# Mutating a minibinder against a tick transposon protein

The target is a tick transposon protein from *Haemaphysalis longicornis*, possibly a single domain of it.

Target sequence: MQTKDNTVTLPTHDQHFSALHDKIDDLENRSRRSNVLFFGVDDNEPSETWDATEGLVREFCASKLGITVDSVARAHRLGRFVRDKKRPIIAMFFNDREIEAILNKGPKLKNTPFSISRDYSLPVREKRRKLAHFKKSVAKEGDRCRLVFTKLFVNHDIYVWDTENECAVRLNSRDNVHAALTPASDTGE

Starting binder sequence: MSEALIEEMESIVSKVERGIEKGNYINKREEVKKFLKLAKENGEEELTELLERLERIIENFIFFEAR

The two are predicted to dock like this:
């Protein structure tokens, strides 16, 4: 039982604290915008230096994506070395166009043990995970689906994740959508 | 916990955002560190976590200031 994880405040205090959390999360994602994550790159050296990790990023981009990168500012592994695991690499690039070029080549990694992604804060990653799961419940074969930041697009419908109510919320103006209108359970009055 | 601490946190976050836009990080870092110490001394665990996040955010921007 952790202390104070359920500190009860009046609704007004909760709203202020939630807004602070959201603003800080926004600033965090802005600070992460220049980062790309690389997954599946062999991780055999506990003492791997940042210079060595940068070399792995350059080699990966060249050999797997066909891109000679020119603006790597730094690169290093995330977390503590664990035998038989491949820690993600986080790499910062000075050039936004280079970041977009790398990310656009992501589909080349389909059916490989490698993947790449943008660097998101934990709250954003959690919302994205929840929306990806929700997609399974609403997407039909043939639907066009894409997850952009914290919005899930399914054809013409736009969904966001409501953390307080633990449900997806439809934002389309054609539809008076509310969390209570989800297909799963009671609609609440 | 107090409305005064929430208001001070709102003020510091706003100052950090403006500092990021203007490239003026150093004074904001020190202000965050001072408030972090106060939050820890008062046992404000949730504010402490947010201030630690804010400190890391500032460090990331300071690293890339020369861009």

All structures and binding effects described here are computed rather than measured.

## Step 1: E46R, L50F, L54D and F64Y

Binding with E46R, L50F, L54D and F64Y is predicted to worsen sharply. In the starting design, the first reference, these positions lie on helix 3. E46 meets target F17, L50 meets F17, H21 and I24, L54 grazes L27, and F64 rests against R74 and M92. The variant has no reliable placement on the target. Charge at 54 or bulk at 50 may disturb the nonpolar packing, but neither is tested alone.

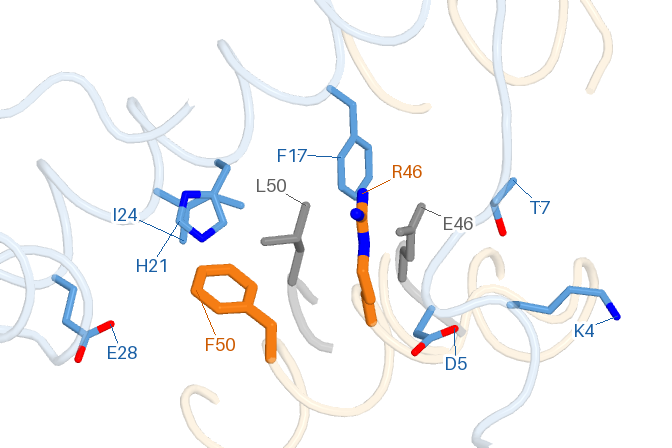
L50F and E46R, laid onto the earlier design's pose near target F17, H21 and I24, with old side chains gray, new ones orange and target residues blue. Each close-up shows one of several predicted models, with close polar atoms joined by dashes; the text goes by what most predictions agree on, which may be fewer bonds.

## Step 2: E10P, E46D, R53Y and L54Y

The combination of E10P, E46D, R53Y and L54Y is predicted to reduce affinity greatly. Again the binding geometry is uncertain. In the reference, binder E10 hydrogen-bonds to target H16, and R53 forms salt bridges with target D25 and E28. Proline lacks the backbone NH that helix 1 needs, and tyrosine cannot form salt bridges, so several causes are plausible.

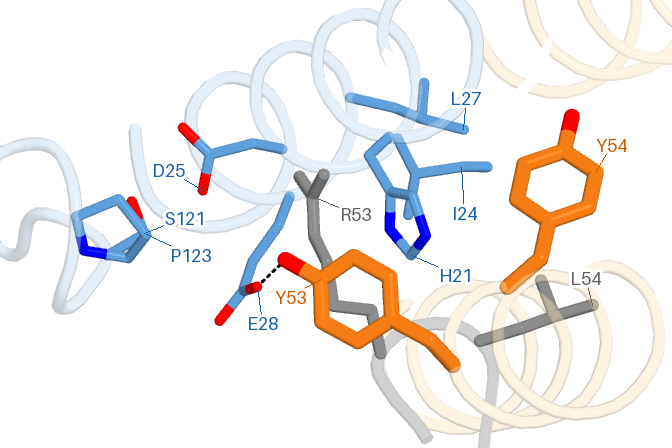
R53Y and L54Y with target H21, I24, D25, L27 and E28.

## Step 3: F64K

The F64K substitution enhances predicted affinity. Near the end of helix 3, the phenylalanine lies against target R74 and M92, whereas the lysine contacts target S34 and hydrogen-bonds to it. A flexible chain with a polar tip apparently suits this site better than an aromatic ring. This variant becomes the reference.

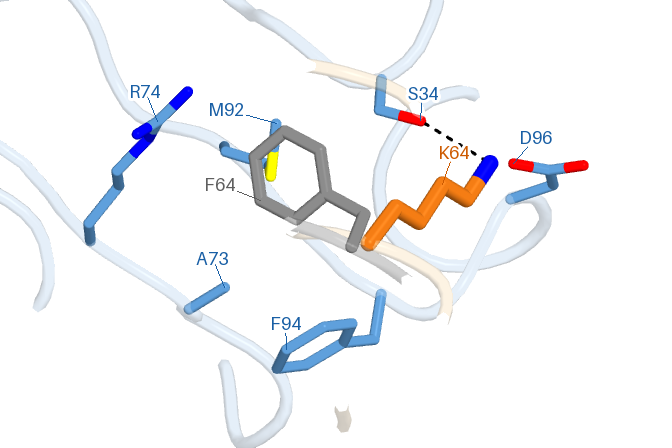
F64K with target S34, R74, M92, F94 and D96.

## Step 4: E10K, L50I and F61R

Modelling places the variant with E10K, L50I and F61R below the reference. Binder K10 loses the hydrogen bond to target H16 and only brushes H16 and L20. R61 gives up the phenylalanine's packing against target R30 and S31, perhaps repelled by R30. Since I50 keeps its predecessor's partners and adds target L20, the other two mutations are likelier causes. All three are discarded.

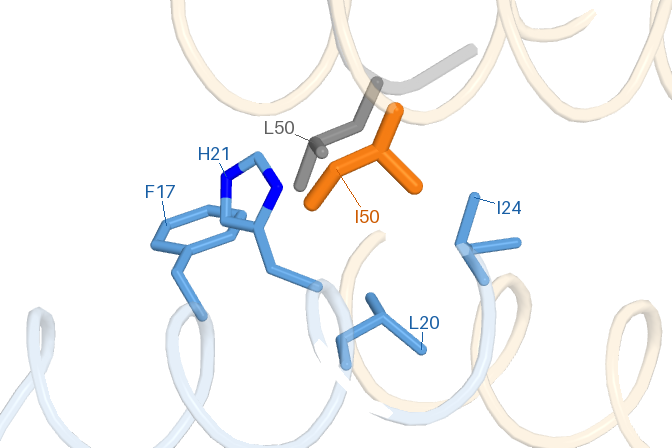
L50I with target F17, L20, H21 and I24.

## Step 5: M9L

Binding with M9L is predicted to hold. On helix 1, the methionine touches target L20 and I24, and the leucine touches F17 and L20. One nonpolar contact replaces another, which may explain the even result. The reference keeps M9.

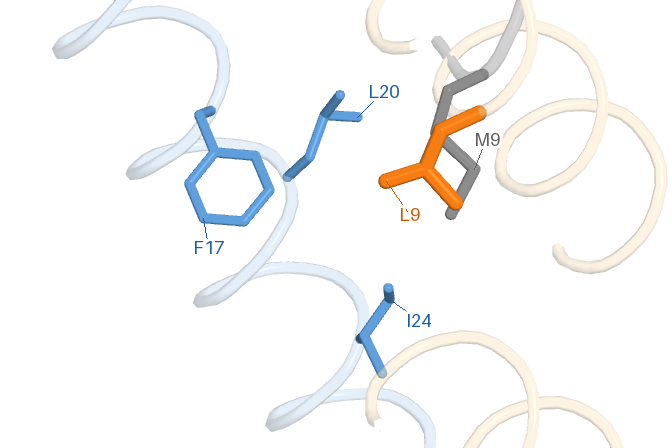
M9L with target F17, L20 and I24.

## Step 6: F35L, R53Q and F63I

Compared with the reference, F35L, R53Q and F63I together are predicted to enhance affinity. Binder position 35, on helix 2, has no lasting target contact before or after. Q53 stays against target I24 and hydrogen-bonds to E28, replacing the arginine's salt bridges and its hydrogen bond to H21. I63 keeps target M92 but leaves R74.

Elsewhere, binder V16 and L47 gain contacts with target L27 and F17, respectively, while some helix 1 contacts lapse. The gain cannot be assigned to one mutation, but the salt bridges at 53 appear dispensable. All three enter the reference.

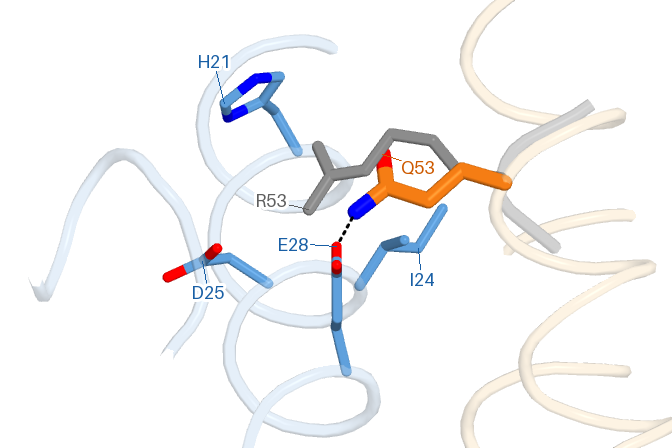
R53Q with target H21, I24, D25 and E28.

## Step 7: M9L, N27D, I63F and K64E

The M9L, N27D, I63F and K64E substitutions reduce predicted affinity. Binder L9 still meets target L20, binder position 27 stays off the interface, and F63 regains target R74.

The clearest change is at 64. In the current reference, the lysine contacts target S34, M92 and F94, hydrogen-bonds to S34 and the backbone of F93 and F94, and forms a salt bridge with D96. Glutamate retains only S34 and M92. It cannot donate hydrogen bonds to backbone carbonyls or pair with an aspartate, which probably contributes to the decline. The reference stands.

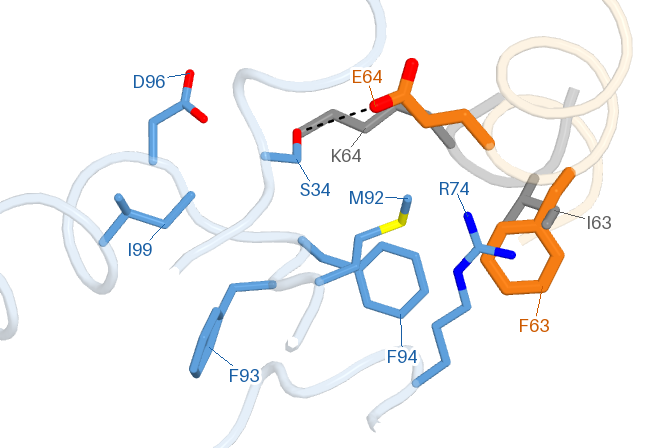
K64E and I63F with target S34, R74, M92, F93, F94 and D96.

## Step 8: L47V, L54M, F61A and R67A

The calculations put the variant with L47V, L54M, F61A and R67A far below the reference. Binder V47 still touches target F17, A67 still touches F94, and M54 reaches I24. A61, however, loses target R30 and S31. As in step 4, removal of this ring accompanies a decline, suggesting that its broad surface matters, though the evidence is indirect. None is kept.

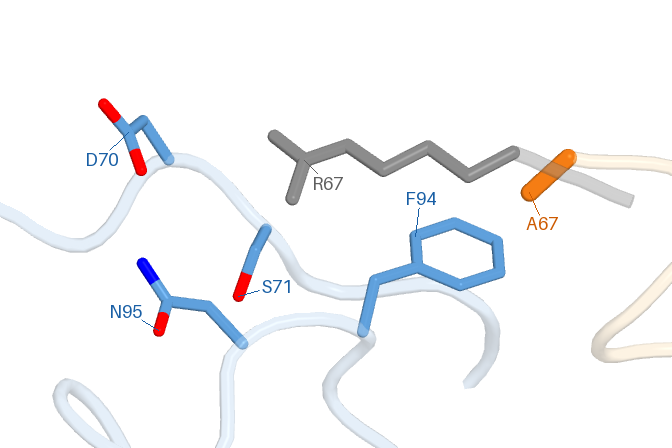
R67A with target F94 and N95.

## Step 9: V13Y, Q53Y, L54M and R67S

Binding with V13Y, Q53Y, L54M and R67S is expected to worsen greatly. No dependable complex emerges, so the new contacts are unknown. In the reference, binder V13 sits among target L20, K23 and I24, and Q53 also meets I24. Tyrosines may crowd this closely fitted surface. The reference is unchanged.

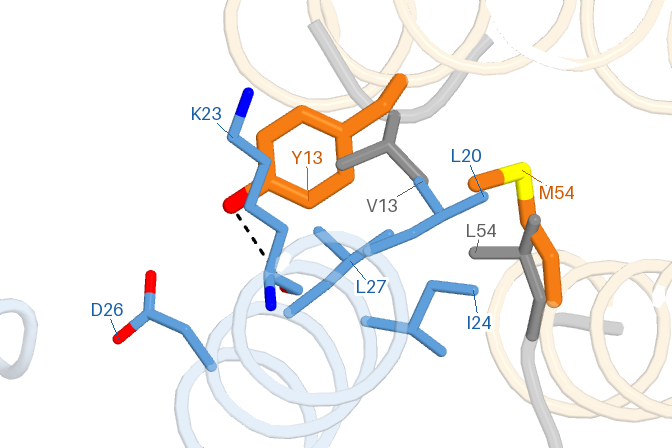
V13Y and L54M with target L20, K23, I24 and L27.

## Step 10: E17Q, Q53D, I57V and N60F

Relative to the reference, E17Q, Q53D, I57V and N60F are predicted to reduce affinity severely. Binder Q17 keeps target L27, and V57 keeps L27 and E28. D53 loses target I24 and puts a negative charge beside E28, where glutamine offered a hydrogen bond. F60 contacts target S31, S34 and M92 but forfeits the asparagine's hydrogen bonds to S31 and R74, while binder K64 loses its bond to S34. Repulsion and lost polar pairing could both contribute, and the set is dropped.

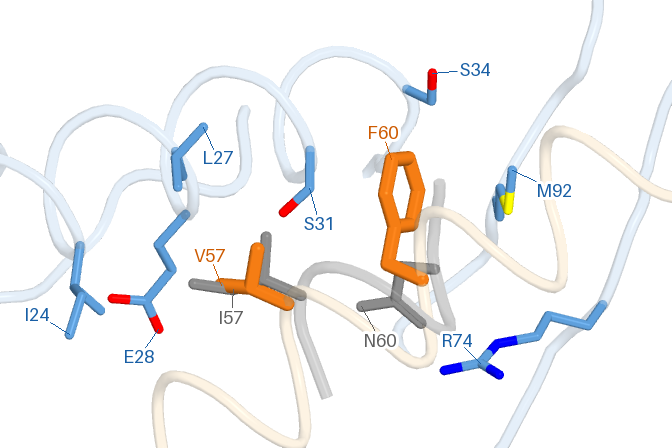
I57V and N60F with target L27, E28, S31, S34, R74 and M92.

## Step 11: I63M

The I63M substitution reduces predicted affinity. The longer methionine keeps target M92 and adds R74, but binder N60 loses its hydrogen bond to target S31, and binder V16 leaves target L27. The compact isoleucine may let the helices seat better, and it stays. An added contact can come at a cost elsewhere.

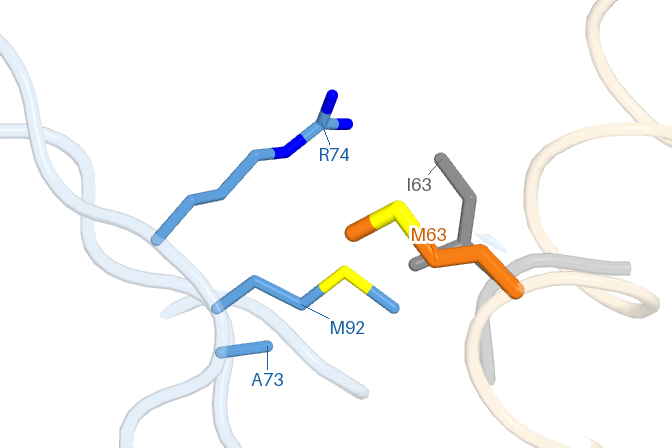
I63M with target A73, R74 and M92.

## Step 12: E3M, I20L, E46M and A66S

Modelling ranks the variant with E3M, I20L, E46M and A66S above the reference. At the start of helix 1, M3 keeps target H13 and adds H16. M46 meets target F17 as the glutamate did, and binder M1 joins it there. The binder's loop residue 20 remains off the interface, and S66 only skims target F94. Methionine plausibly suits these rings better than a charged side chain, although no mutation is isolated. All four are carried forward.

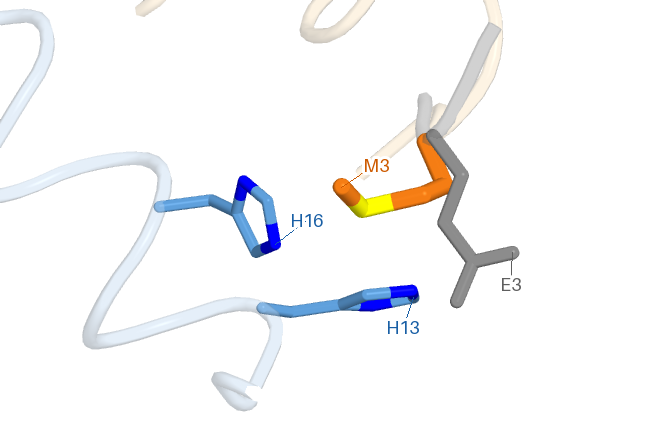
E3M with target H13 and H16.

## Step 13: E17R

Binding with E17R is predicted to stay about the same. Both helix 1 residues contact target L27 and make a backbone hydrogen bond with R30. Arginine adds a salt bridge to target D26 but brings like charge near R30, and binder E10 loses its bond to target H16. These effects may cancel. The reference retains E17.

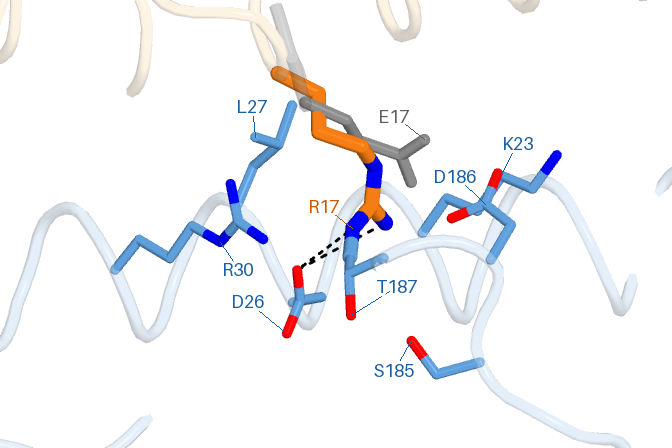
E17R with target K23, D26, L27 and R30.

## Step 14: E10D, L50E, N60S and R67M

Together, E10D, L50E, N60S and R67M are predicted to reduce affinity. Binder D10 trades target H16 for a salt bridge with K23. E50 keeps target F17 and hydrogen-bonds to H21, but abandons the nonpolar L20 and I24. The short S60 loses its hydrogen bonds to target S31 and R74, and M67 shifts from target F94 to A73. The new polar pairs seem insufficient to repay these losses, and none is adopted.

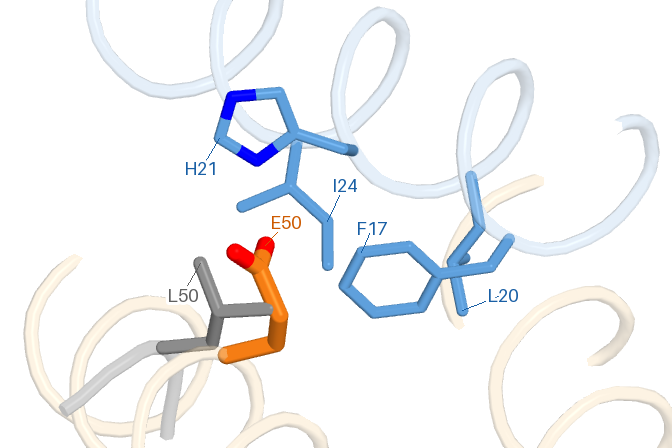
L50E with target F17, L20, H21 and I24.

## Step 15: M1F

The M1F substitution is predicted to be neutral for affinity. Phenylalanine keeps target F17 and adds H13, but a contact at the binder's possibly mobile terminus may be worth little. M1 remains.

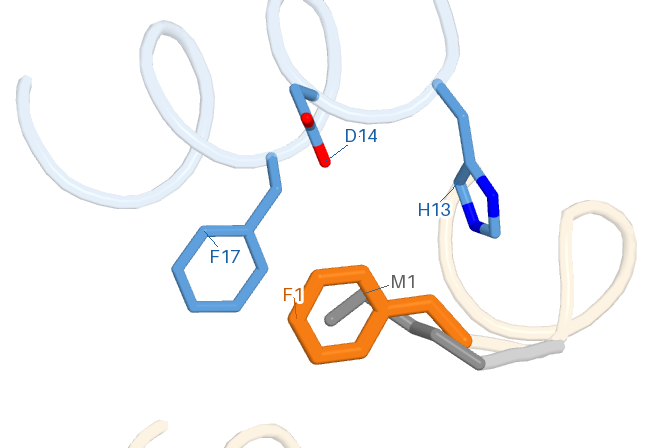
M1F with target H13, D14 and F17.

## What the predictions favor

The best design is the reference from step 12, predicted to bind far better than the start through a confidently modelled interface. It carries E3M, I20L, F35L, E46M, R53Q, F63I, F64K and A66S.

Final binder sequence: MSMALIEEMESIVSKVERGLEKGNYINKREEVKKLLKLAKENGEEMLTELLEQLERIIENFIIKESR

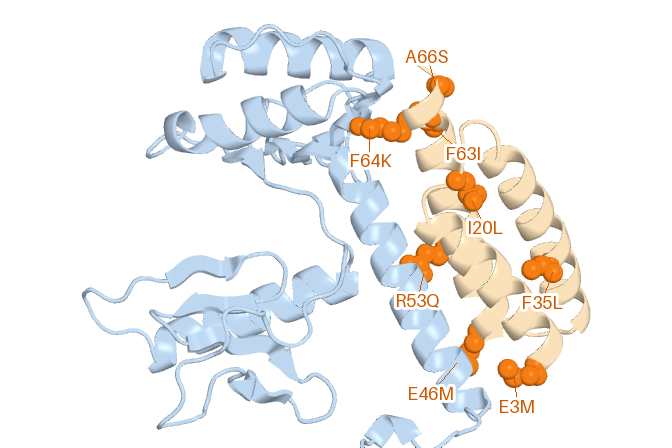
The final complex, with the target pale blue, the binder pale orange and side chains that differ from the start as orange spheres.

The predictions favor nonpolar cover along the target helix bearing F17, L20, I24 and L27, supplied by binder M9, V13, V16, M46, L47, L50 and I57. Binder M3 extends this cover to target H13 and H16, and F61 to R30 and S31.

Polar partners border this strip: binder E10 for target H16, Q53 for E28, and N60 for S31 and R74. The firmest evidence, from single mutations, favors lysine over phenylalanine at 64, within reach of target S34, the F93–F94 backbone and D96, and isoleucine over methionine at 63, against target M92. Positions 1, 9 and 17 tolerate the alternatives tried.

On the weaker evidence of combined mutations, the predictions disfavor acidic residues at 50, 53 and 64, tyrosine at 13 or 53, proline in helix 1, and replacement of L54, N60 or F61.